Minibinder variants against a SWIM-type domain-containing protein

A tryptophan on a target loop marks one edge of this binding site, which runs across further loops and the largely nonpolar faces of neighboring helices. The target is a SWIM-type domain-containing protein from Agaricomycetes, and the binder is a 90-residue helical miniprotein. All structures here are models, and every effect on binding is computed rather than measured.

Target sequence: MVMVTRSSELFPVLLAVLSSIDSDGVSDDALEQLRSFFPDSLLLAALDLIDQDSVIKYKTPWGRPQYEVLGSTASYSVFPELLSPGPNPLGCYCTCPAFAYSVLLSDSQLMCKHLLATLLAQRLSRCVERPIDQDDFAAVIVRQCS

Starting binder sequence: SLRKNLEILAMLIRKRDGYAAALFEFRPDEDDPNIAFRKQAKKYRKMKAAGELSPEDEAKQEYLMKSWRGYLLSSINIDDLEELIAASLQ

In silico complex, binder last:
Amino acid sequence: MVMVTRSSELFPVLLAVLSSIDSDGVSDDALEQLRSFFPDSLLLAALDLIDQDSVIKYKTPWGRPQYEVLGSTASYSVFPELLSPGPNPLGCYCTCPAFAYSVLLSDSQLMCKHLLATLLAQRLSRCVERPIDQDDFAAVIVRQCS
Amino acid sequence: SLRKNLEILAMLIRKRDGYAAALFEFRPDEDDPNIAFRKQAKKYRKMKAAGELSPEDEAKQEYLMKSWRGYLLSSINIDDLEELIAASLQ
Repeated sequence: MVMVTRSSELFPVLLAVLSSIDSDGVSDDALEQLRSFFPDSLLLAALDLIDQDSVIKYKTPWGRPQYEVLGSTASYSVFPELLSPGPNPLGCYCTCPAFAYSVLLSDSQLMCKHLLATLLAQRLSRCVERPIDQDDFAAVIVRQCS
Repeated sequence: SLRKNLEILAMLIRKRDGYAAALFEFRPDEDDPNIAFRKQAKKYRKMKAAGELSPEDEAKQEYLMKSWRGYLLSSINIDDLEELIAASLQ
């Protein structure tokens, strides 16, 4: 794989597009800009997850929020901003198979639909917020690592 | 409870270290699991493009991916659980 470090040049532009989105919605200009980074099917799938209220933000008083995205057969943990150096230049992670195989292994996608949905939902103020206590959080960790 | 969380932390550390060791089996010359993964993943991508990825190689690729996913997720959860434990001591 020749130096797709060119994704490091794309990353600031993508972040700028995402930063232009707020609770008023995704403008036609922002949507067209996102189409430069993602196929239509991925964009529609991500927006669909948001419309279905599938992006859950578990608020923690002790640390960063935990994000889960509800899929049809499973839920996936999404980490839109890692505390430590991550496995990719975006510093993001998702536990879904598409992230592992299409983002990390084959490098055929910039992100999975769950990660894109989380980033968009954060900007749109469309995350479903829920509290989580320490015991529930520990249970999530055990489940994720089993 | 604190005891329960410390037990979970110990389990996560064992998992992370085991996954790192698995990654180093692929690349014994590396001392960074992230680099070991990236180099070996690149090797398999080249082999697939050349039509040289055997069924045995596909099984090894699956093991590589499982080991990498486990390493990354356990590392993330160690960081998060350490924040929880630190907060519980305040």

Binder helix 3 supplies most of the starting interface. It runs from target Tyr101 and Leu105, past Tyr93 and Phe79, to Arg64 and that tryptophan, Trp62. Helix 1 leans on target Ile141, Val142 and Cys145, while helix 2 reaches Leu104 through Ser106. Each mutant is built on and compared with the working design, the best sequence so far.

Lys42Gln/Ile76Met is predicted to be neutral. Binder position 42, in helix 2, has no lasting target contact with either side chain. In helix 3, Met76 keeps the isoleucine's contacts with target Phe79 and Leu82 but loses Tyr93, apparently at little cost. The starting sequence remains the working design.

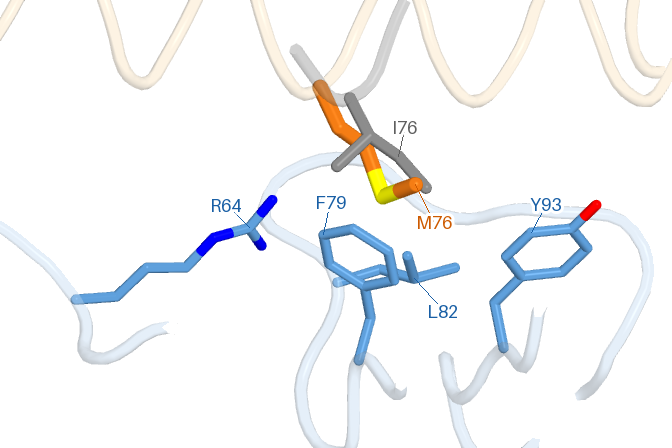
Ile76Met near target Arg64, Phe79, Leu82 and Tyr93, with the old side chain in gray, the new one in orange and target residues in blue. The close-ups each come from a single predicted structure, whose polar contacts are dashed; some don't hold up in repeat predictions, and the text doesn't count them.

Leu12Lys/Phe37Ser is predicted to destabilize the complex severely. Binder Leu12 normally rests against target Ile141 and Cys145, and binder Phe37 against Leu104, but the mutant cannot be placed reliably. Putting a charge on one nonpolar patch and withdrawing a ring from another could both hurt, and their effects cannot be separated.

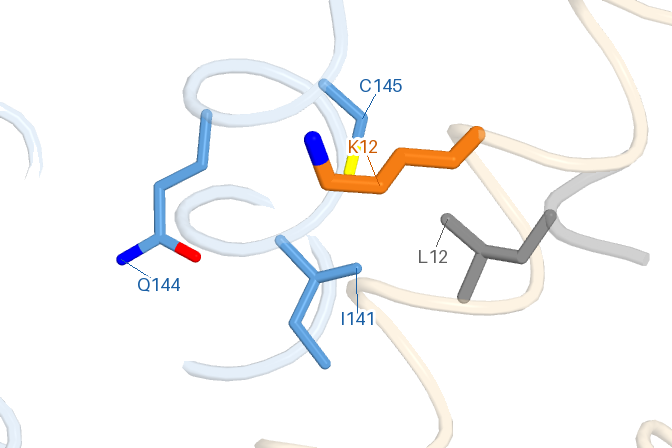
Leu12Lys, overlaid on the working design's pose, beside target Ile141, Gln144 and Cys145.

Arg45Tyr/Arg69Ile underperforms in silico. Binder Arg45, in helix 2, hydrogen-bonds to the backbone of target Leu105 and touches Ser106, while Arg69, in helix 3, only grazes target Tyr93 and Thr95. The mutant's binding geometry is uncertain, so the loss cannot be traced to a particular contact. Both arginines stay.

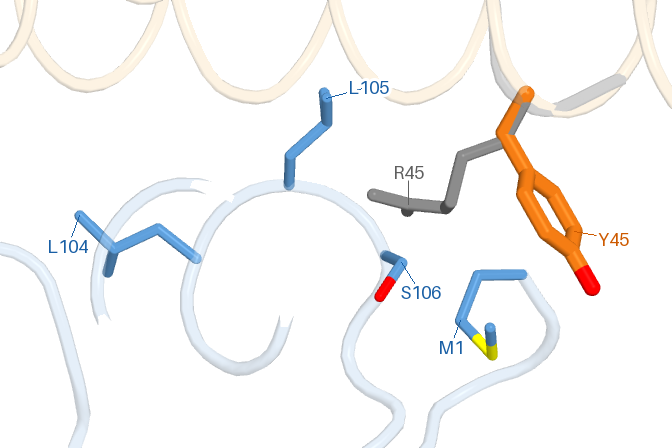
Arg45Tyr, superimposed on the working design's pose, near target Leu104, Leu105 and Ser106.

Ala41Leu/Ile76Ala is expected neither to help nor to hurt. Leu41 extends from binder helix 2 onto target Leu104 and Leu105, where alanine hardly reaches. Binder Ala76 keeps target Phe79 but gives up Leu82 and Tyr93. The gain may offset the loss, or both may matter little. Neither replacement is kept.

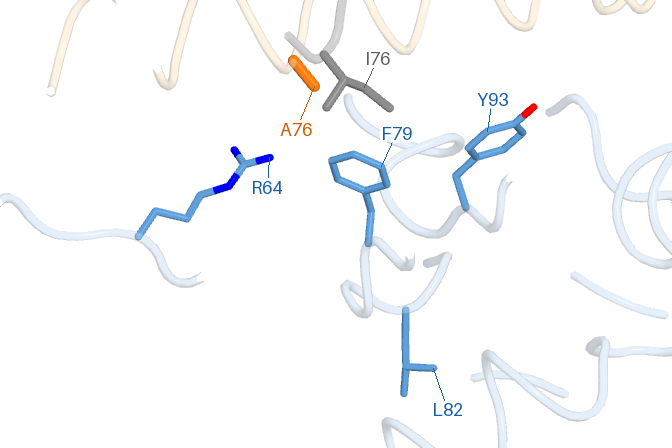
Ile76Ala with target Arg64, Phe79, Leu82 and Tyr93.

Leu73Val/Ser74Arg is strongly disfavored by the calculation. In the middle of binder helix 3, Leu73 sits among target Phe79, Tyr93, Thr95 and Gln144, and Ser74 skims Cys145. No dependable arrangement emerges for the mutant. Beta-branched valine may suit the helix poorly, or arginine may be too bulky for the serine's place.

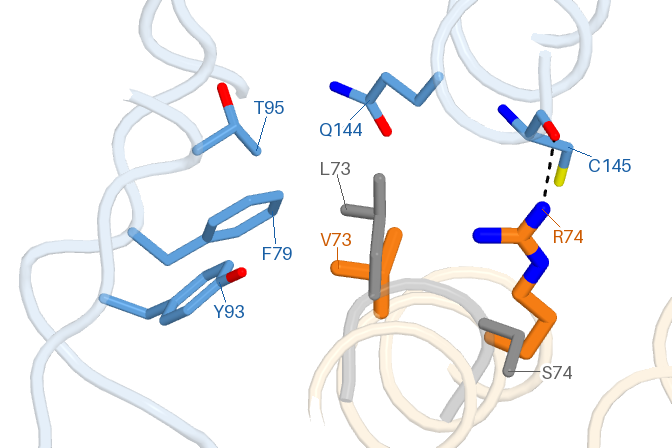
Leu73Val/Ser74Arg among target Phe79, Tyr93, Thr95, Gln144 and Cys145.

Arg45Lys performs on a par with the working design in silico and is set aside. The lysine trades the arginine's contacts with target Leu105 and Ser106 for a salt bridge to Asp107. A long, positive side chain seems able to use this edge of the site in either way.

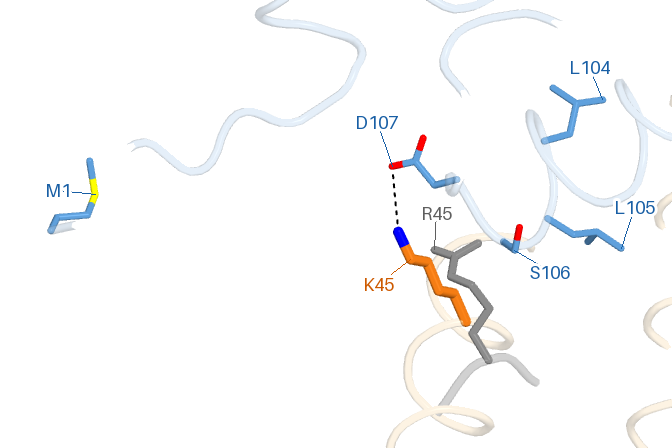
Arg45Lys beside target Leu104, Leu105, Ser106 and Asp107.

For Lys46Phe, the prediction is neutral, and the lysine stays. Neither side chain at this helix 2 position engages the target steadily, which probably explains why so large a change in chemistry has so little effect.

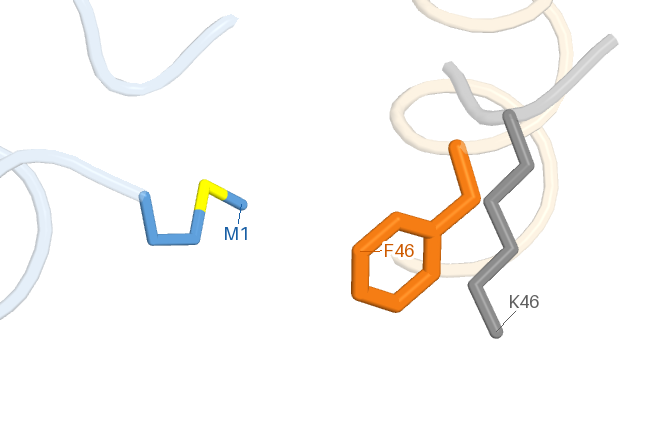
Lys46Phe shown with target Met1.

Asn5Trp/Ile76Tyr is neither favored nor disfavored by the calculation. In binder helix 1, Asn5 just brushes target Ala138, whereas tryptophan lies against Gln134, Phe137 and Ala138. Binder Tyr76 keeps target Phe79 and Leu82, loses Tyr93, and adds packing and a backbone hydrogen bond with Arg64. The extra contacts bring no predicted gain, and the pair is not adopted.

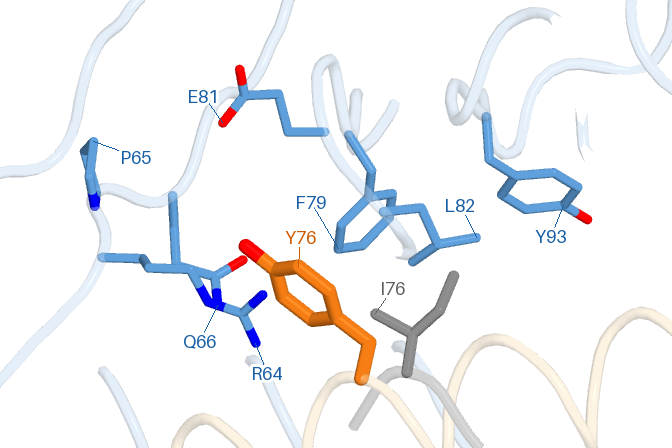
Ile76Tyr with nearby target residues, including Arg64, Phe79, Leu82 and Tyr93.

Ile8Val/Glu83Lys leaves the predicted stability of the complex about the same. The shorter Val8 draws back from target Val142, and binder residue 83, late in helix 3, only skirts target Trp62 with either charge. Both changes appear tolerated, but the working design is unchanged.

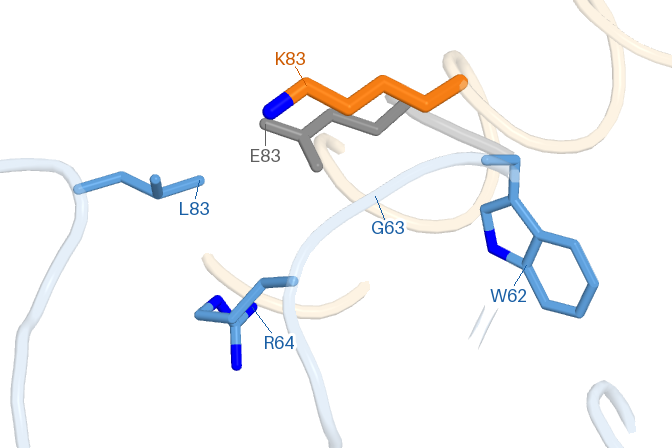
Glu83Lys near target Trp62, Gly63, Arg64 and Leu83.

Met65Leu is predicted to stabilize the complex. Early in binder helix 3, the methionine contacts target Ala100 and Tyr101, and leucine holds both while adding Leu104. Its branched, less flexible side chain plausibly fits this nonpolar helical face with less freedom lost on binding. The mutant becomes the working design.

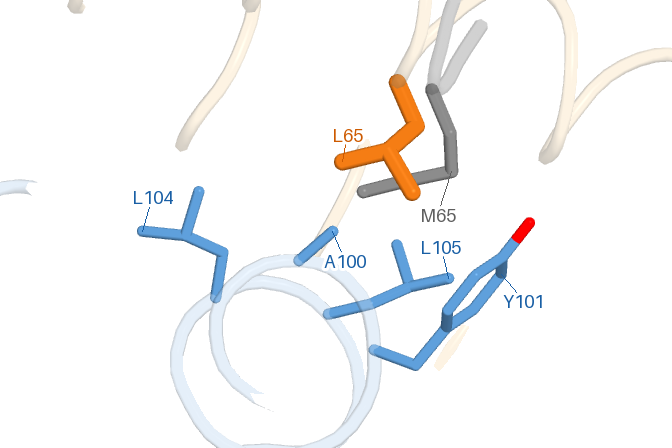
Met65Leu against target Ala100, Tyr101, Leu104 and Leu105.

Trp68Tyr/Glu83Asn outperforms that design in silico by a wide margin. Binder Trp68, in helix 3, lies against target Tyr93 and Leu104 in the working design, whereas tyrosine meets Pro87 and Leu104. Binder residue 83 stays at the fringe near target Trp62. Elsewhere, binder Leu65 gains target Leu105, and Leu72 gains Pro87. The smaller ring may let the helix settle more snugly, although neither replacement is tested alone. Both are carried forward.

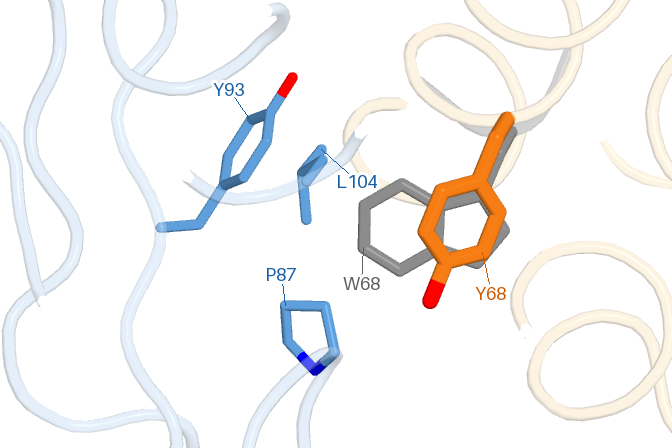
Trp68Tyr with target Pro87, Tyr93 and Leu104.

Leu65Met/Leu84Arg is predicted to be deleterious and is dropped. Binder Met65 touches the same target residues as the leucine. Arg84, near the end of helix 3, retains target Trp62 and Gln134, adding Phe137 and a hydrogen bond to the Gln134 backbone. These contacts do not explain the decline. Undoing Met65Leu may account for it, though a charge beside aromatic residues could also carry a cost.

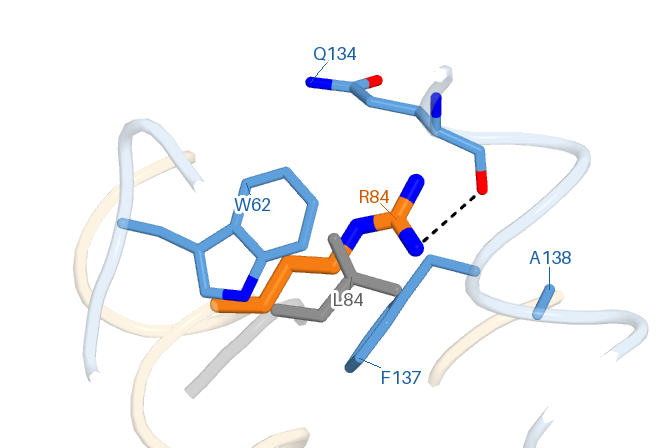
Leu84Arg beside target Trp62, Gln134, Phe137 and Ala138.

Asp79Glu is expected to make little difference. Either acid on binder helix 3 forms a salt bridge with target Arg64, whose flexible side chain presumably accommodates the added length. The working design keeps aspartate.

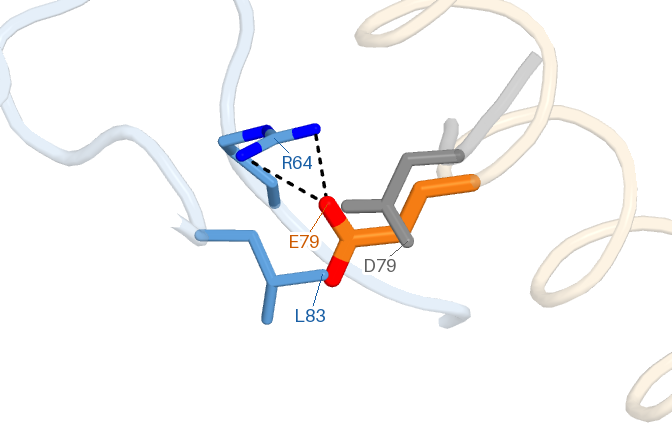
Asp79Glu near target Arg64 and Leu83.

Gln61Val/Arg69Met comes out neutral in the calculation. Binder residue 61, in helix 3, contacts target Leu105 either way. Binder Arg69 now hydrogen-bonds to the backbone of target Thr95 and touches Ala100; methionine instead makes a backbone hydrogen bond with Tyr93 and spreads over Tyr93, Thr95, Phe99 and Ala100. Exchanging polar for nonpolar chemistry looks like an even trade, and neither replacement is retained.

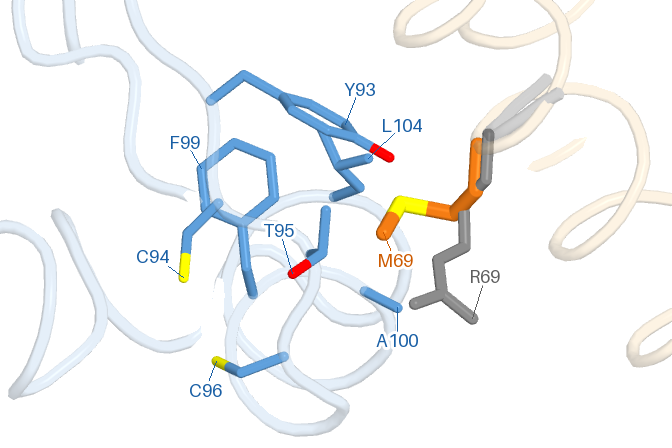
Arg69Met with target residues including Tyr93, Thr95, Phe99 and Ala100.

Lys15Val/Leu65Phe is expected to hurt badly. In binder helix 1, Lys15 touches target Cys145 and hydrogen-bonds to its backbone, while valine makes no stable contact. Binder Phe65 keeps target Ala100 but loses Tyr101 and Leu105, and binder Glu62 also loses its hydrogen bond and packing with Tyr101. The ring may be too large for this spot, but the missing lysine could share the blame.

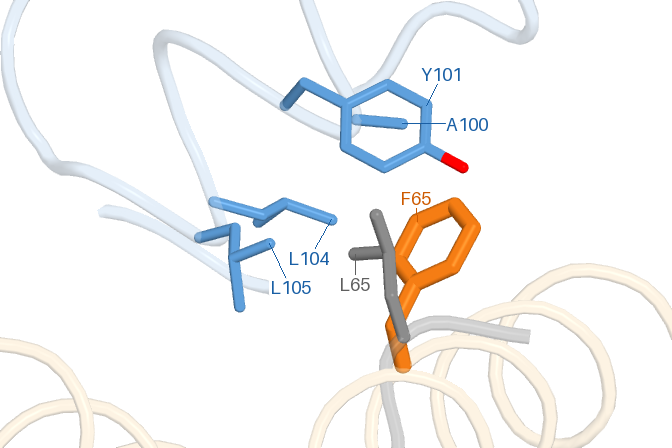
Leu65Phe with target Ala100, Tyr101, Leu104 and Leu105.

Leu73Gln/Asn83Glu is predicted to be beneficial. Binder Gln73 keeps the leucine's contact with target Gln144 but lets go of Phe79 and Thr95, and some packing elsewhere against target Ile141 and Cys145 disappears. The restored binder Glu83 hydrogen-bonds to the backbone of target Arg64, where asparagine makes only glancing contacts nearby. That bond may help, or glutamine may suit its partly polar surroundings, but the contacts do not settle which. Both replacements are kept.

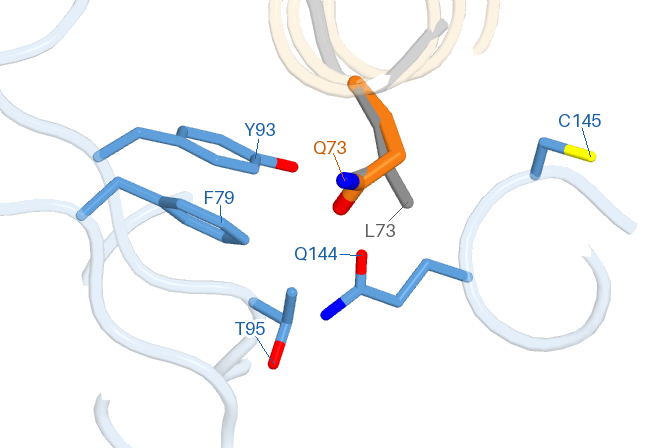
Leu73Gln among target Phe79, Tyr93, Thr95, Gln144 and Cys145.

This working design is the best of the series. It differs from the start by Met65Leu/Trp68Tyr/Leu73Gln, since position 83 has returned to glutamate. It far outperforms the start in silico, and its interface is modeled with confidence.

Final binder sequence: SLRKNLEILAMLIRKRDGYAAALFEFRPDEDDPNIAFRKQAKKYRKMKAAGELSPEDEAKQEYLLKSYRGYLQSSINIDDLEELIAASLQ

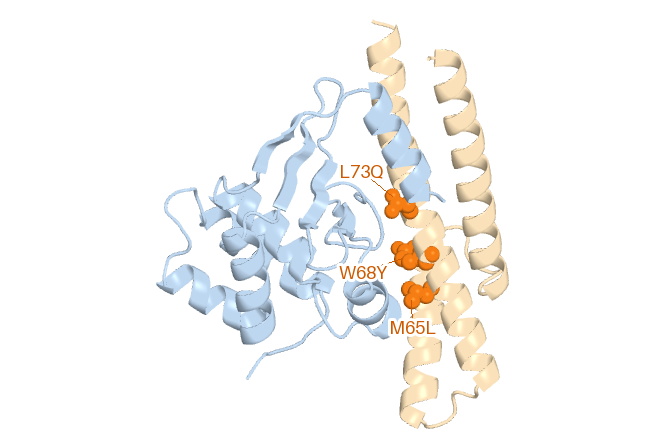
The final complex, with the target in pale blue, the binder in pale orange and the side chains of Met65Leu/Trp68Tyr/Leu73Gln as orange spheres.

The predictions favor a long binder helix that matches nonpolar patches and places polar groups between them. The clearest preference is for leucine at binder position 65, facing target Ala100, Tyr101, Leu104 and Leu105, with binder Glu62 hydrogen-bonding to Tyr101 alongside. Tyrosine at 68, against target Leu104, and glutamine at 73, against Gln144, are also favored, though each is supported only as part of a pair.

The remaining interface is read largely from the models. Nonpolar binder residues Leu72, Ile76, Leu81, Leu84 and Ala87 cover target Tyr93, Phe79, Leu82, Ile141 and Trp62. Binder Asn77 hydrogen-bonds to target Gln144, and the acidic Asp80 pairs with Arg64 and Gln66. The flanking binder helices contribute nonpolar Leu12 and Phe37, together with Lys15 and Arg45, long basic side chains that reach the target backbone.

The calculations tolerate side chains from alanine to tyrosine at binder position 76, either acid at 79 and lysine at 45, and they do not reward extra contact for its own sake. They argue most strongly against polar residues at both 12 and 37, valine at 73 with arginine at 74, and phenylalanine at 65 with valine at 15. Arg45Tyr/Arg69Ile and Leu65Met/Leu84Arg are also combinations to avoid on these predictions.